# Editing a minibinder against an anti-sigma factor antagonist

Our target was an anti-sigma factor antagonist from Amycolatopsis acidicola.

Target sequence: MSEFDEVRSLPVRATDLLRVRREDSASVVVLHFTGDIDLSTAGFLAEQLRLAEESAAPPASLVADLEGVGFLGSAGLMVLARQQEQCERRGIPFLIVGSSRAVVRSIEMAGLETVLRVVPTIQEALAV

Starting binder: MKKEKKLYKEIERSVYRFYRRTQKFLNKFGKKNGISKEEVELILDAIMRVLQKRLDKIREALQ

Predicted structure:
């Protein structure tokens, strides 16, 4: 029994360093990111999160899956923090999936561990 | 093994404090000297990559 549609993003030249795969369900939109999130890709991250938030049927939650992300830099952290704030204002749960050392360290280095809701697995994100 | 784990955590906290101080400094320095936010973010990302690699090496050395 599958209610999930798989959405594949096409590679683009400027975003070859960061790719996304979108999965929608009745209650959640999941964006699976693969690559590096730095200054050159932070805009792509922001745009994909914006599109997902706008097109999600309420009361859906939004999940950014960063398990495939090898580096999460300062610009990306700011995008995630702003997305969290936006989702809070609209009552939309926003969760980040990330257990890699690089992603967890970046969040802790920026002091955002109390701002961002990070869970180690997609299963935990879906259980919220 | 408990001592090495505690030492690593102390080093990690020190590295995090260093990064946060550096971030504050570079943001203020950039505003004062007309350096763009994008240039500051590039420098901070380079520093973060270096610090993360260093933490990996320290963790490996303390295993």
């Amino acid at each position: 029994m599958s209610e999930f549609d798989e959405v594949r993003s096409l590679p683009v030249r400027a975003t070859d360093l960061l790719r996304v795969r979108r999965e929608d369900s009745a209650s959640v939109v999941v964006l699976h990111f693969t690559g590096d999130i730095d200054l050159s890709t932070a805009g792509f991250l922001a745009e994909q999160l914006r599109l997902a938030e706008e097109s999600a049927a309420p009361p859906a939650s939004l999940v950014a899956d960063l398990e495939g992300v090898g580096f999460l830099g300062s610009a990306g952290l700011m995008v995630l923090a702003r997305q969290q704030e936006q989702c809070e204002r609209r009552g939309i749960p926003f969760l980040i999936v990330g257990s890699s050392r690089a992603v967890v360290r970046s969040i802790e280095m920026a002091g955002l561990e109390t701002v961002l809701r990070v869970v180690p697995t997609i299963q935990e994100a879906l259980a919220v | 093994m408990k001592k090495e784990k505690k030492l690593y955590k102390e080093i990690e906290r020190s590295v995090y404090r260093f990064y946060r101080r550096t971030q504050k400094f570079l943001n203020k320095f950039g505003k004062k000297n007309g350096i763009s936010k994008e240039e500051v973010e590039l420098i901070l990302d380079a520093i973060m990559r270096v610090l993360q690699k260093r933490l990996d090496k320290i963790r490996e050395a303390l295993q």

Every structure and every effect on binding described here was a computer model's prediction, with nothing measured.

## Round 1: V15M+R20H+E41F

We begin with the binder's V15, which grazed target M109, and R20, which hydrogen-bonded to the backbone of target E108 and M109. Binder E41 hydrogen-bonded to target S74 and A75.

Computed binding went down sharply. M15 found no steady partner, H20 only brushed M109, and F41 lay against S74 and A75. Lost hydrogen bonds may have contributed, though we could not separate the edits.

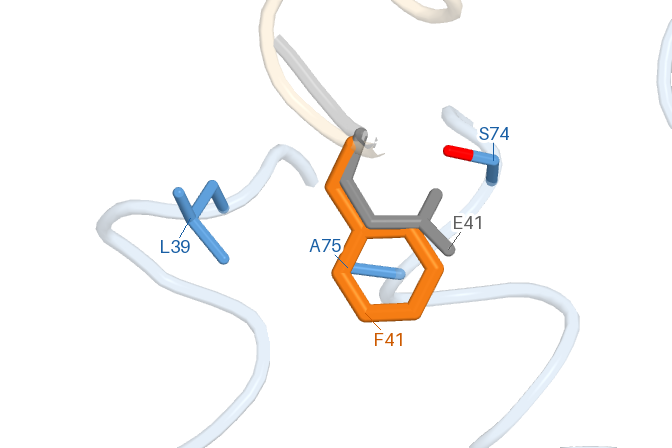
E41F beside target L39, S74 and A75, with the old side chain gray, the new one orange and target residues blue. Dashes in these pictures mark polar contacts in a single prediction; the discussion ignores those that don't recur across predictions.

## Round 2: Y16F+E41K+L42T+L51Q

Binder Y16 hydrogen-bonded to target E108 and, like binder L51, rested on target M109. E41 held target S74 and A75, while L42 leaned on target L39.

Predicted affinity decreased greatly. F16 and K41 still packed against the target but without hydrogen bonds, and T42 and Q51 hardly reached their partners. Putting polar side chains in place of two leucines probably thinned the hydrophobic contact.

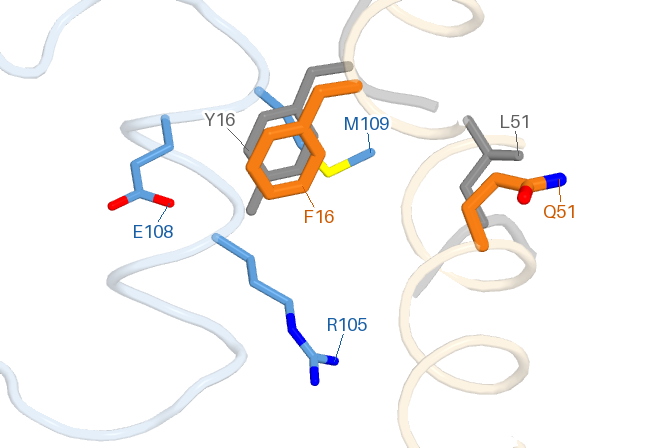
Y16F and L51Q with target R105, E108 and M109.

## Round 3: L44S+D45N+D56Y

On the binder's second helix, L44 skimmed target S74, and D45 sat against target F71 and G73 while hydrogen-bonding to the S74 backbone. D56 formed a salt bridge with target R105.

This variant ranked far lower, and the model could not place it with confidence. With no new contacts to read, we could only suspect the removal of two negative charges.

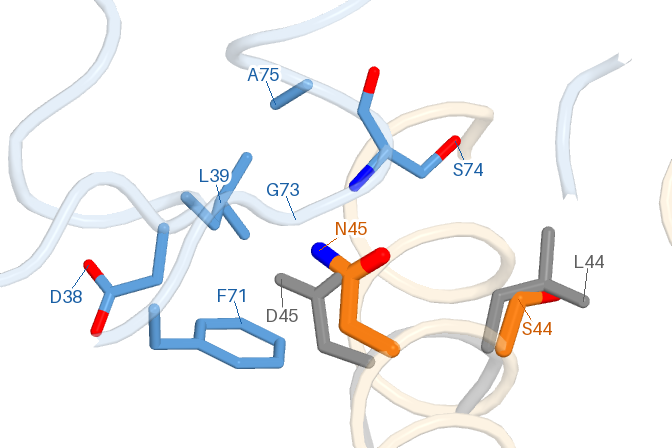
D45N and L44S, overlaid on the parent's pose near target F71, G73 and S74.

## Round 4: Y19I+E38Y+R49M

Here binder Y19 lay on target M109 and binder E38 on target L39. R49 bridged to the target's D36 and D38 and rested on its F71.

The combination was predicted to be very harmful, leaving no reliable pose. Methionine cannot pair with aspartates as arginine does, which offered one possible explanation.

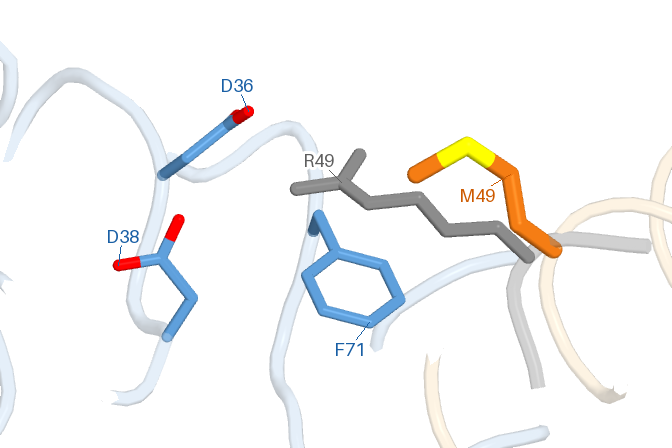
R49M, superimposed on the parent's pose beside target D36, D38 and F71.

## Round 5: E41D+M48P+D56P

Binder M48 nestled among target F71, S106 and M109, between E41 at target S74 and D56 at target R105.

By the model, the variant was much less likely to bind, and its placement was uncertain. Proline lacks the backbone hydrogen that a helix needs, so two of them plausibly distorted the second helix.

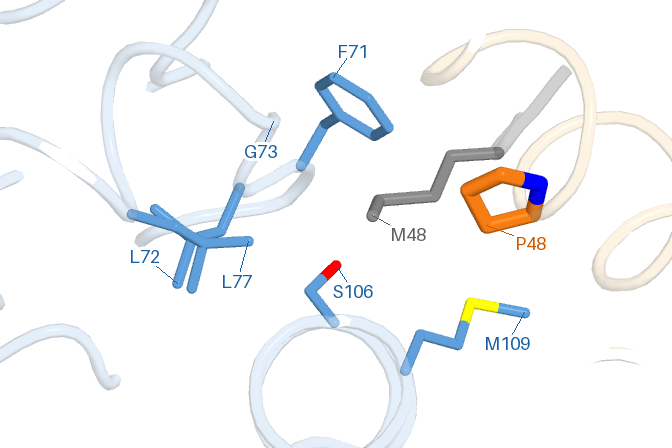
M48P, laid onto the parent's pose among target F71, S106 and M109.

## Round 6: S14E+Q52H+R59E

Binder S14 had no steady partner. Q52 hydrogen-bonded to target A102, R105 and S106, and R59 sat close to the like charges of target R101 and R105.

Computed binding went up, and this became the parent sequence. E59 formed salt bridges with both arginines. H52 gave up the A102 hydrogen bond but added one to R105, while E14 stayed off the interface. Turning repulsion into attraction was an appealing explanation, though the reversal was never tried alone.

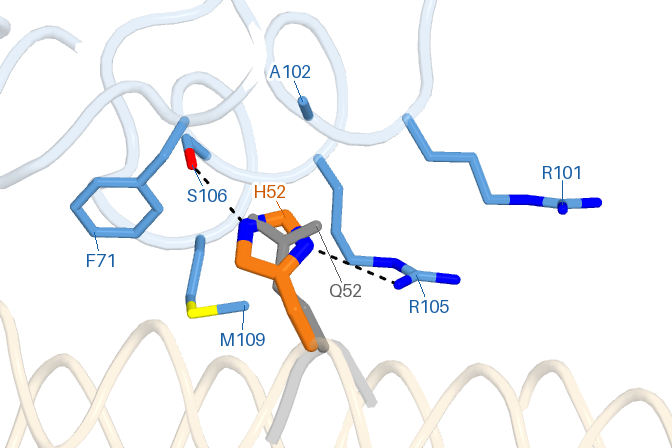
Q52H with target A102, R105 and S106.

## Round 7: Y16H+E41D+R49N

In the new parent, binder Y16 touched target R105, E108 and M109, with a hydrogen bond to E108. E41 still held target S74 and A75, and R49 paired with target D36 and D38.

Predicted affinity decreased. H16 lost the hydrogen bond and the R105 contact, D41 kept its hydrogen bond only to S74, and N49 made no salt bridges. All three side chains were shorter, and lost reach and charge probably added up.

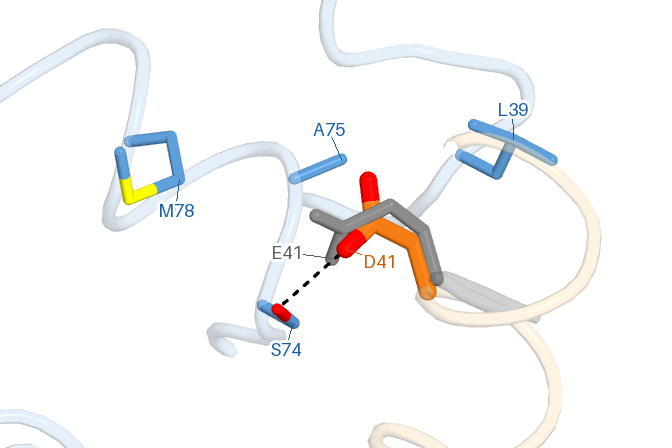
E41D near target L39, S74, A75 and M78.

## Round 8: E38D+L51Q+L55F

These binder residues all made packing contacts: E38 with target L39, L51 with target M109, and L55 with target R105.

The variant ranked much lower. Each replacement kept its partner, but binder Y8 and the backbone of binder H52 lost their hydrogen bonds to R105. Perhaps the bulky F55 disturbed that arginine, or the polar Q51 suited M109 poorly.

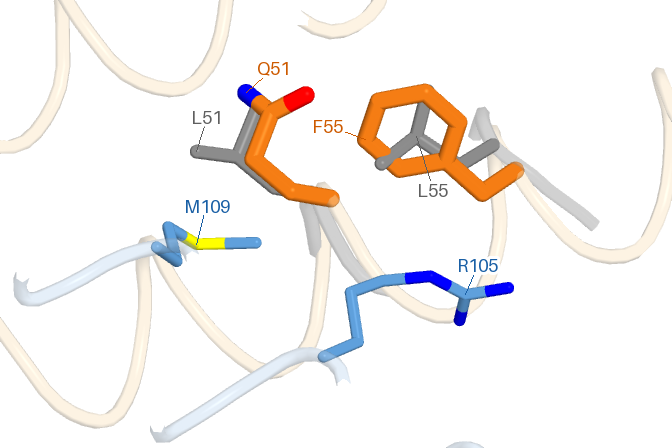
L55F and L51Q against target R105 and M109.

## Round 9: Y19L+L44E+D56E

By now binder Y19 covered target M109 and A110, and L44 rested on target S74. D56 retained its salt bridge to target R105.

Computed binding fell steeply, with no trustworthy pose. D56E preserved the charge, so the cause may have been its extra length, the missing aromatic ring at 19, or the new charge at 44.

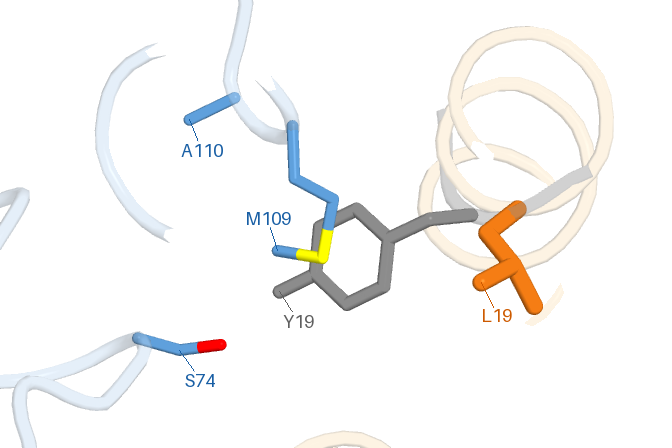
Y19L with target M109 and A110.

## Round 10: R20K+D45R+E59T

Binder R20 hydrogen-bonded to the target backbone at E108 and M109, and D45 did so at L39 and S74. E59 paired with target R101 and R105.

These edits were predicted to be severely harmful, and the model settled on no convincing complex. A long, positive arginine may have fitted badly where aspartate tucked against the target's loop, and threonine could not replace the salt bridges.

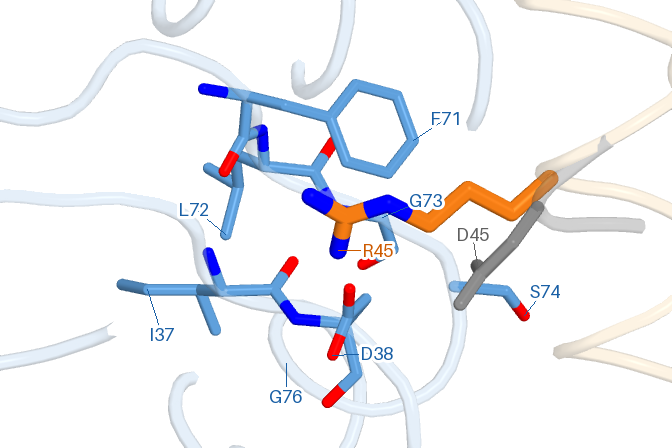
D45R, overlaid on the parent's pose near target F71, G73 and S74.

## Round 11: Y8F+E41F+L42Q+H52N

Binder Y8 hydrogen-bonded to target R105, and H52 to both R105 and S106. E41 held target S74 and A75, with L42 on target L39.

The model judged this variant less likely to bind. F41 reached target M78 and Q42 stayed on L39, but F8 and N52 made only glancing contacts. The lost hydrogen bonds at 52 may have outweighed new salt bridges from binder E12 and D56.

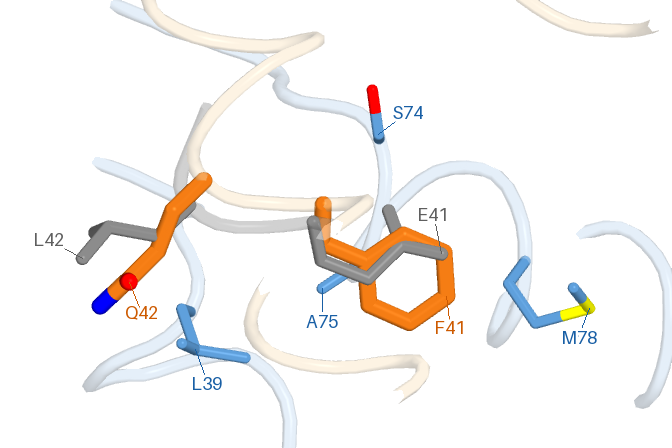
E41F and L42Q beside target L39, S74, A75 and M78.

## Round 12: Y8K+R49H+L55R+D56P

Binder Y8, L55 and D56 all met target R105, while R49 engaged target D36 and D38.

Predicted affinity dropped heavily, and no dependable pose emerged. Two new positive charges near an arginine, a proline in a helix and a lost partner for the aspartates were all plausible causes.

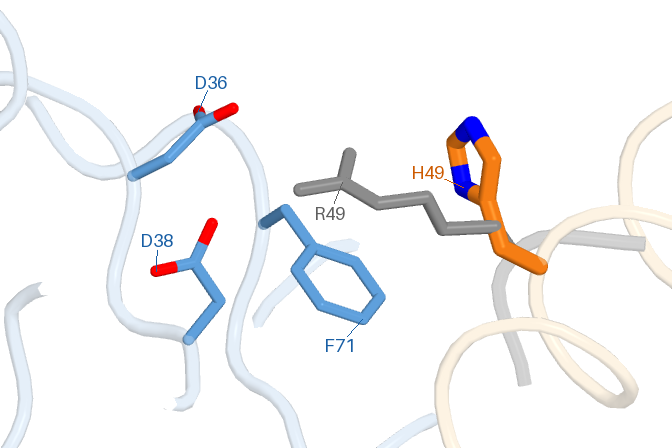
R49H, laid onto the parent's pose by target D36, D38 and F71.

## Round 13: Y19H+L42S+H52Q+D56Y

Binder Y19 packed against target M109 and A110, and L42 against target L39. H52 and D56 both held target R105.

The result ranked far below the parent sequence and could not be confidently positioned. Since the starting binder had accommodated Q52, suspicion fell more on the other edits, which removed hydrophobic surface and a salt bridge.

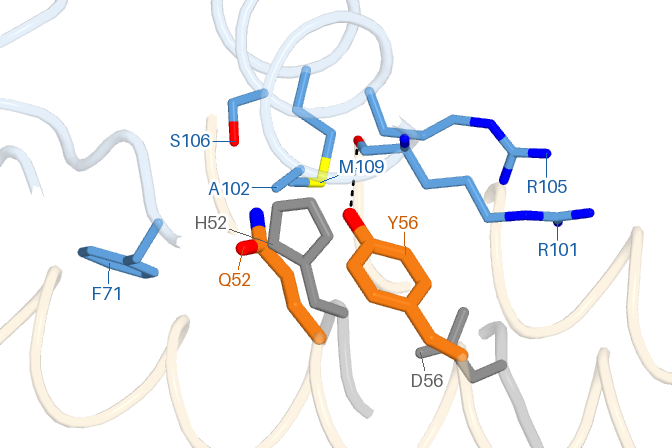
H52Q and D56Y near target R101, A102, R105 and S106.

## Round 14: R20G+E41Y+L42R+D45S

Binder R20, E41 and D45 all hydrogen-bonded to the target's backbone: R20 at E108 and M109, E41 at A75, and D45 at L39 and S74. L42 leaned on L39.

Together the edits were predicted to be roughly harmless, and the parent stayed. Y41 spread over target L39, S74, A75 and M78, and R42 still touched L39. S45 kept the S74 backbone bond and added one to target D38. G20 lost its hydrogen bonds, while binder Q23 gained one to target A110. Gains may have offset losses, but evidently neither R20 nor D45 was indispensable.

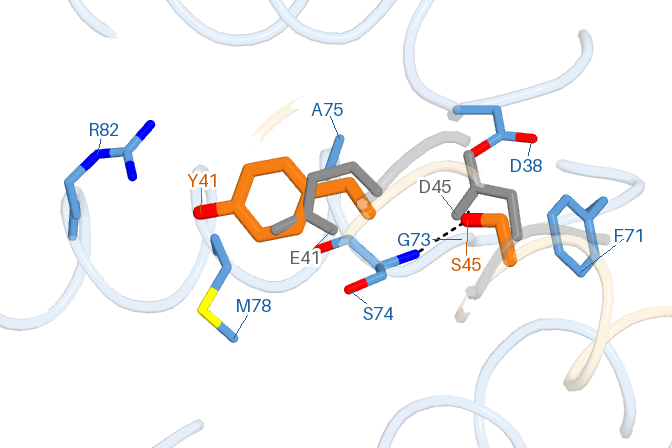
D45S and E41Y with target D38, F71, S74, A75 and M78.

## Round 15: M1S+K28E+E39T+H52L

The binder's M1, K28 and E39 had no lasting target contacts. H52 packed against target A102 and R105 and hydrogen-bonded to R105 and S106.

Computed binding went down a long way. L52 touched target R105, S106 and M109 but made no hydrogen bonds, and binder Y16 and L55 slipped off R105. As the only interface edit, H52L was the likeliest cause.

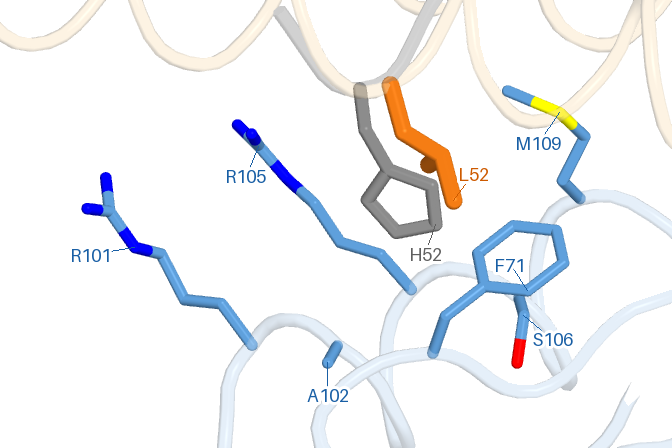
H52L among target R105, S106 and M109.

## Round 16: F18L+T22I+H52D+K53E

Again only H52, set against target A102, R105 and S106, was in steady contact. Binder F18, T22 and K53 were not.

The variant was far less likely to bind, by the model. D52 formed a salt bridge with R105 but lost the packing and the S106 hydrogen bond. Charge alone seemed insufficient here, although the other edits could have affected the binder's fold.

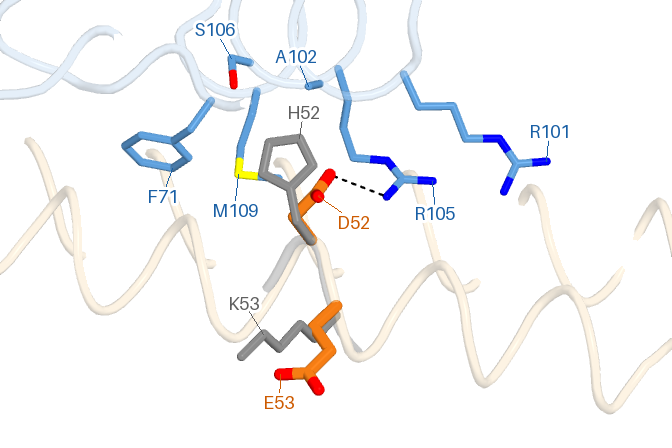
H52D and K53E, shown with target A102, R105 and S106.

## Round 17: Y8F+R13E+E41H+H52Q

Binder Y8 and H52 shared target R105, E41 held target S74 and A75, and R13 had no regular partner.

Predicted affinity was essentially unchanged, so the edits were not carried forward. Q52 packed against A102 and R105 and hydrogen-bonded to A102 and S106. H41 extended to target L39 and M78, while F8 lost its hydrogen bond. Glutamine apparently did much of histidine's job, and broader packing at 41 may have covered losses elsewhere.

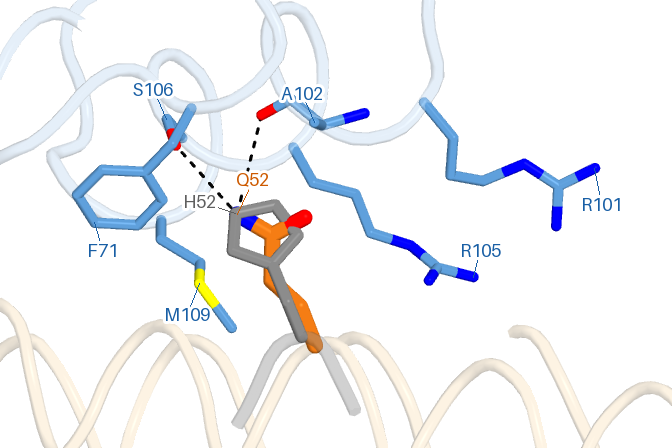
H52Q next to target A102, R105 and S106.

## Round 18: K3A+E41F+A46K+K57E

Binder K3, A46 and K57 made no steady target contacts. E41 packed against and hydrogen-bonded to target S74 and A75.

The set was predicted to be helpful and became the parent sequence. F41 covered target L39, S74, A75 and M78, with its backbone hydrogen-bonded to S74. Binder D45 gained a bond to S74 and H52 reached target M109, although binder K37 approached the like charge of target R82.

The other new residues stayed off the interface, so an aromatic ring on a largely hydrophobic patch was the likely gain. In rounds 1 and 11, accompanying edits may have masked it.

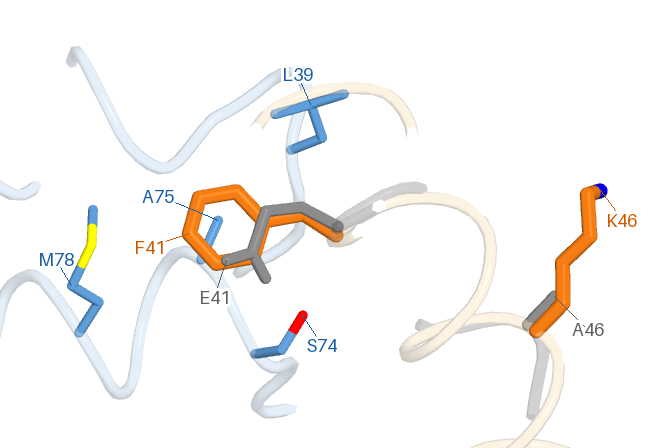
E41F and A46K, shown with target L39, S74, A75 and M78.

## Round 19: Y19L+K37F+D45Q+M48H

Binder Y19 and M48 both rested on target M109, with M48 also against F71 and S106. K37 lay near target R82, and D45 held target S74.

Computed binding dropped drastically, and the pose became unreliable. Any relief of repulsion at R82 was presumably overwhelmed by poorer packing around M109 or crowding at position 45.

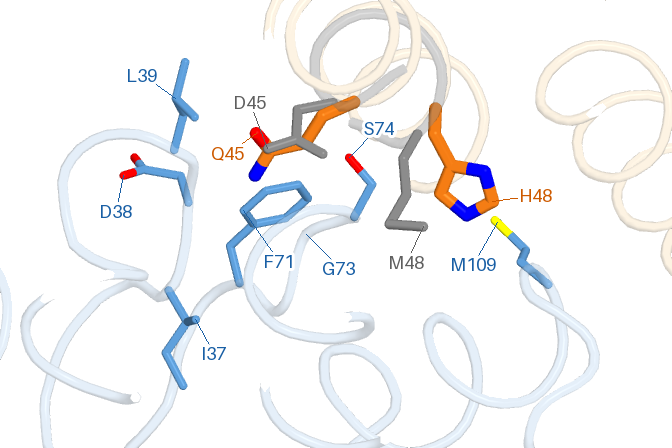
M48H and D45Q, overlaid on the parent's pose near target F71, G73, S74 and M109.

## What this target wants from a binder

The best design came from round 18 and carried K3A+S14E+E41F+A46K+Q52H+K57E+R59E. It ranked far higher than the start, with a confidently predicted interface.

Final binder: MKAEKKLYKEIEREVYRFYRRTQKFLNKFGKKNGISKEEVFLILDKIMRVLHKRLDEIEEALQ

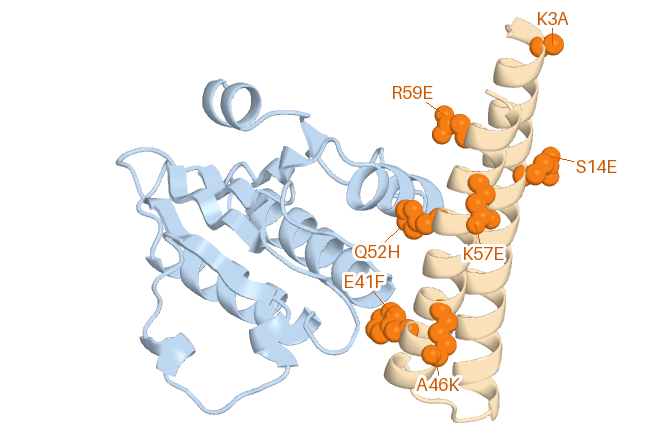
The final complex, with the target pale blue, the binder pale orange and side chains that differ from the start as orange spheres.

Because edits always came in groups, these lessons remained inferences. The predictions favored an aromatic residue at binder position 41, over target L39, A75 and M78, and hydrophobic cover for target M109 from Y16, Y19, M48 and L51. They favored complementary charges: binder D56 and E59 facing target R101 and R105, and binder R49 facing target D36 and D38. Position 52 appeared to need both packing and a hydrogen bond to target S106, which histidine or glutamine supplied. At 45, aspartate or serine suited the target's backbone at S74.

The predictions disfavored prolines in the second helix, glutamine at 51, longer side chains at 45, and leucine, asparagine or aspartate at 52. Every variant that replaced Y19, M48 or D56 lost its reliable pose, so the model favored leaving those three alone.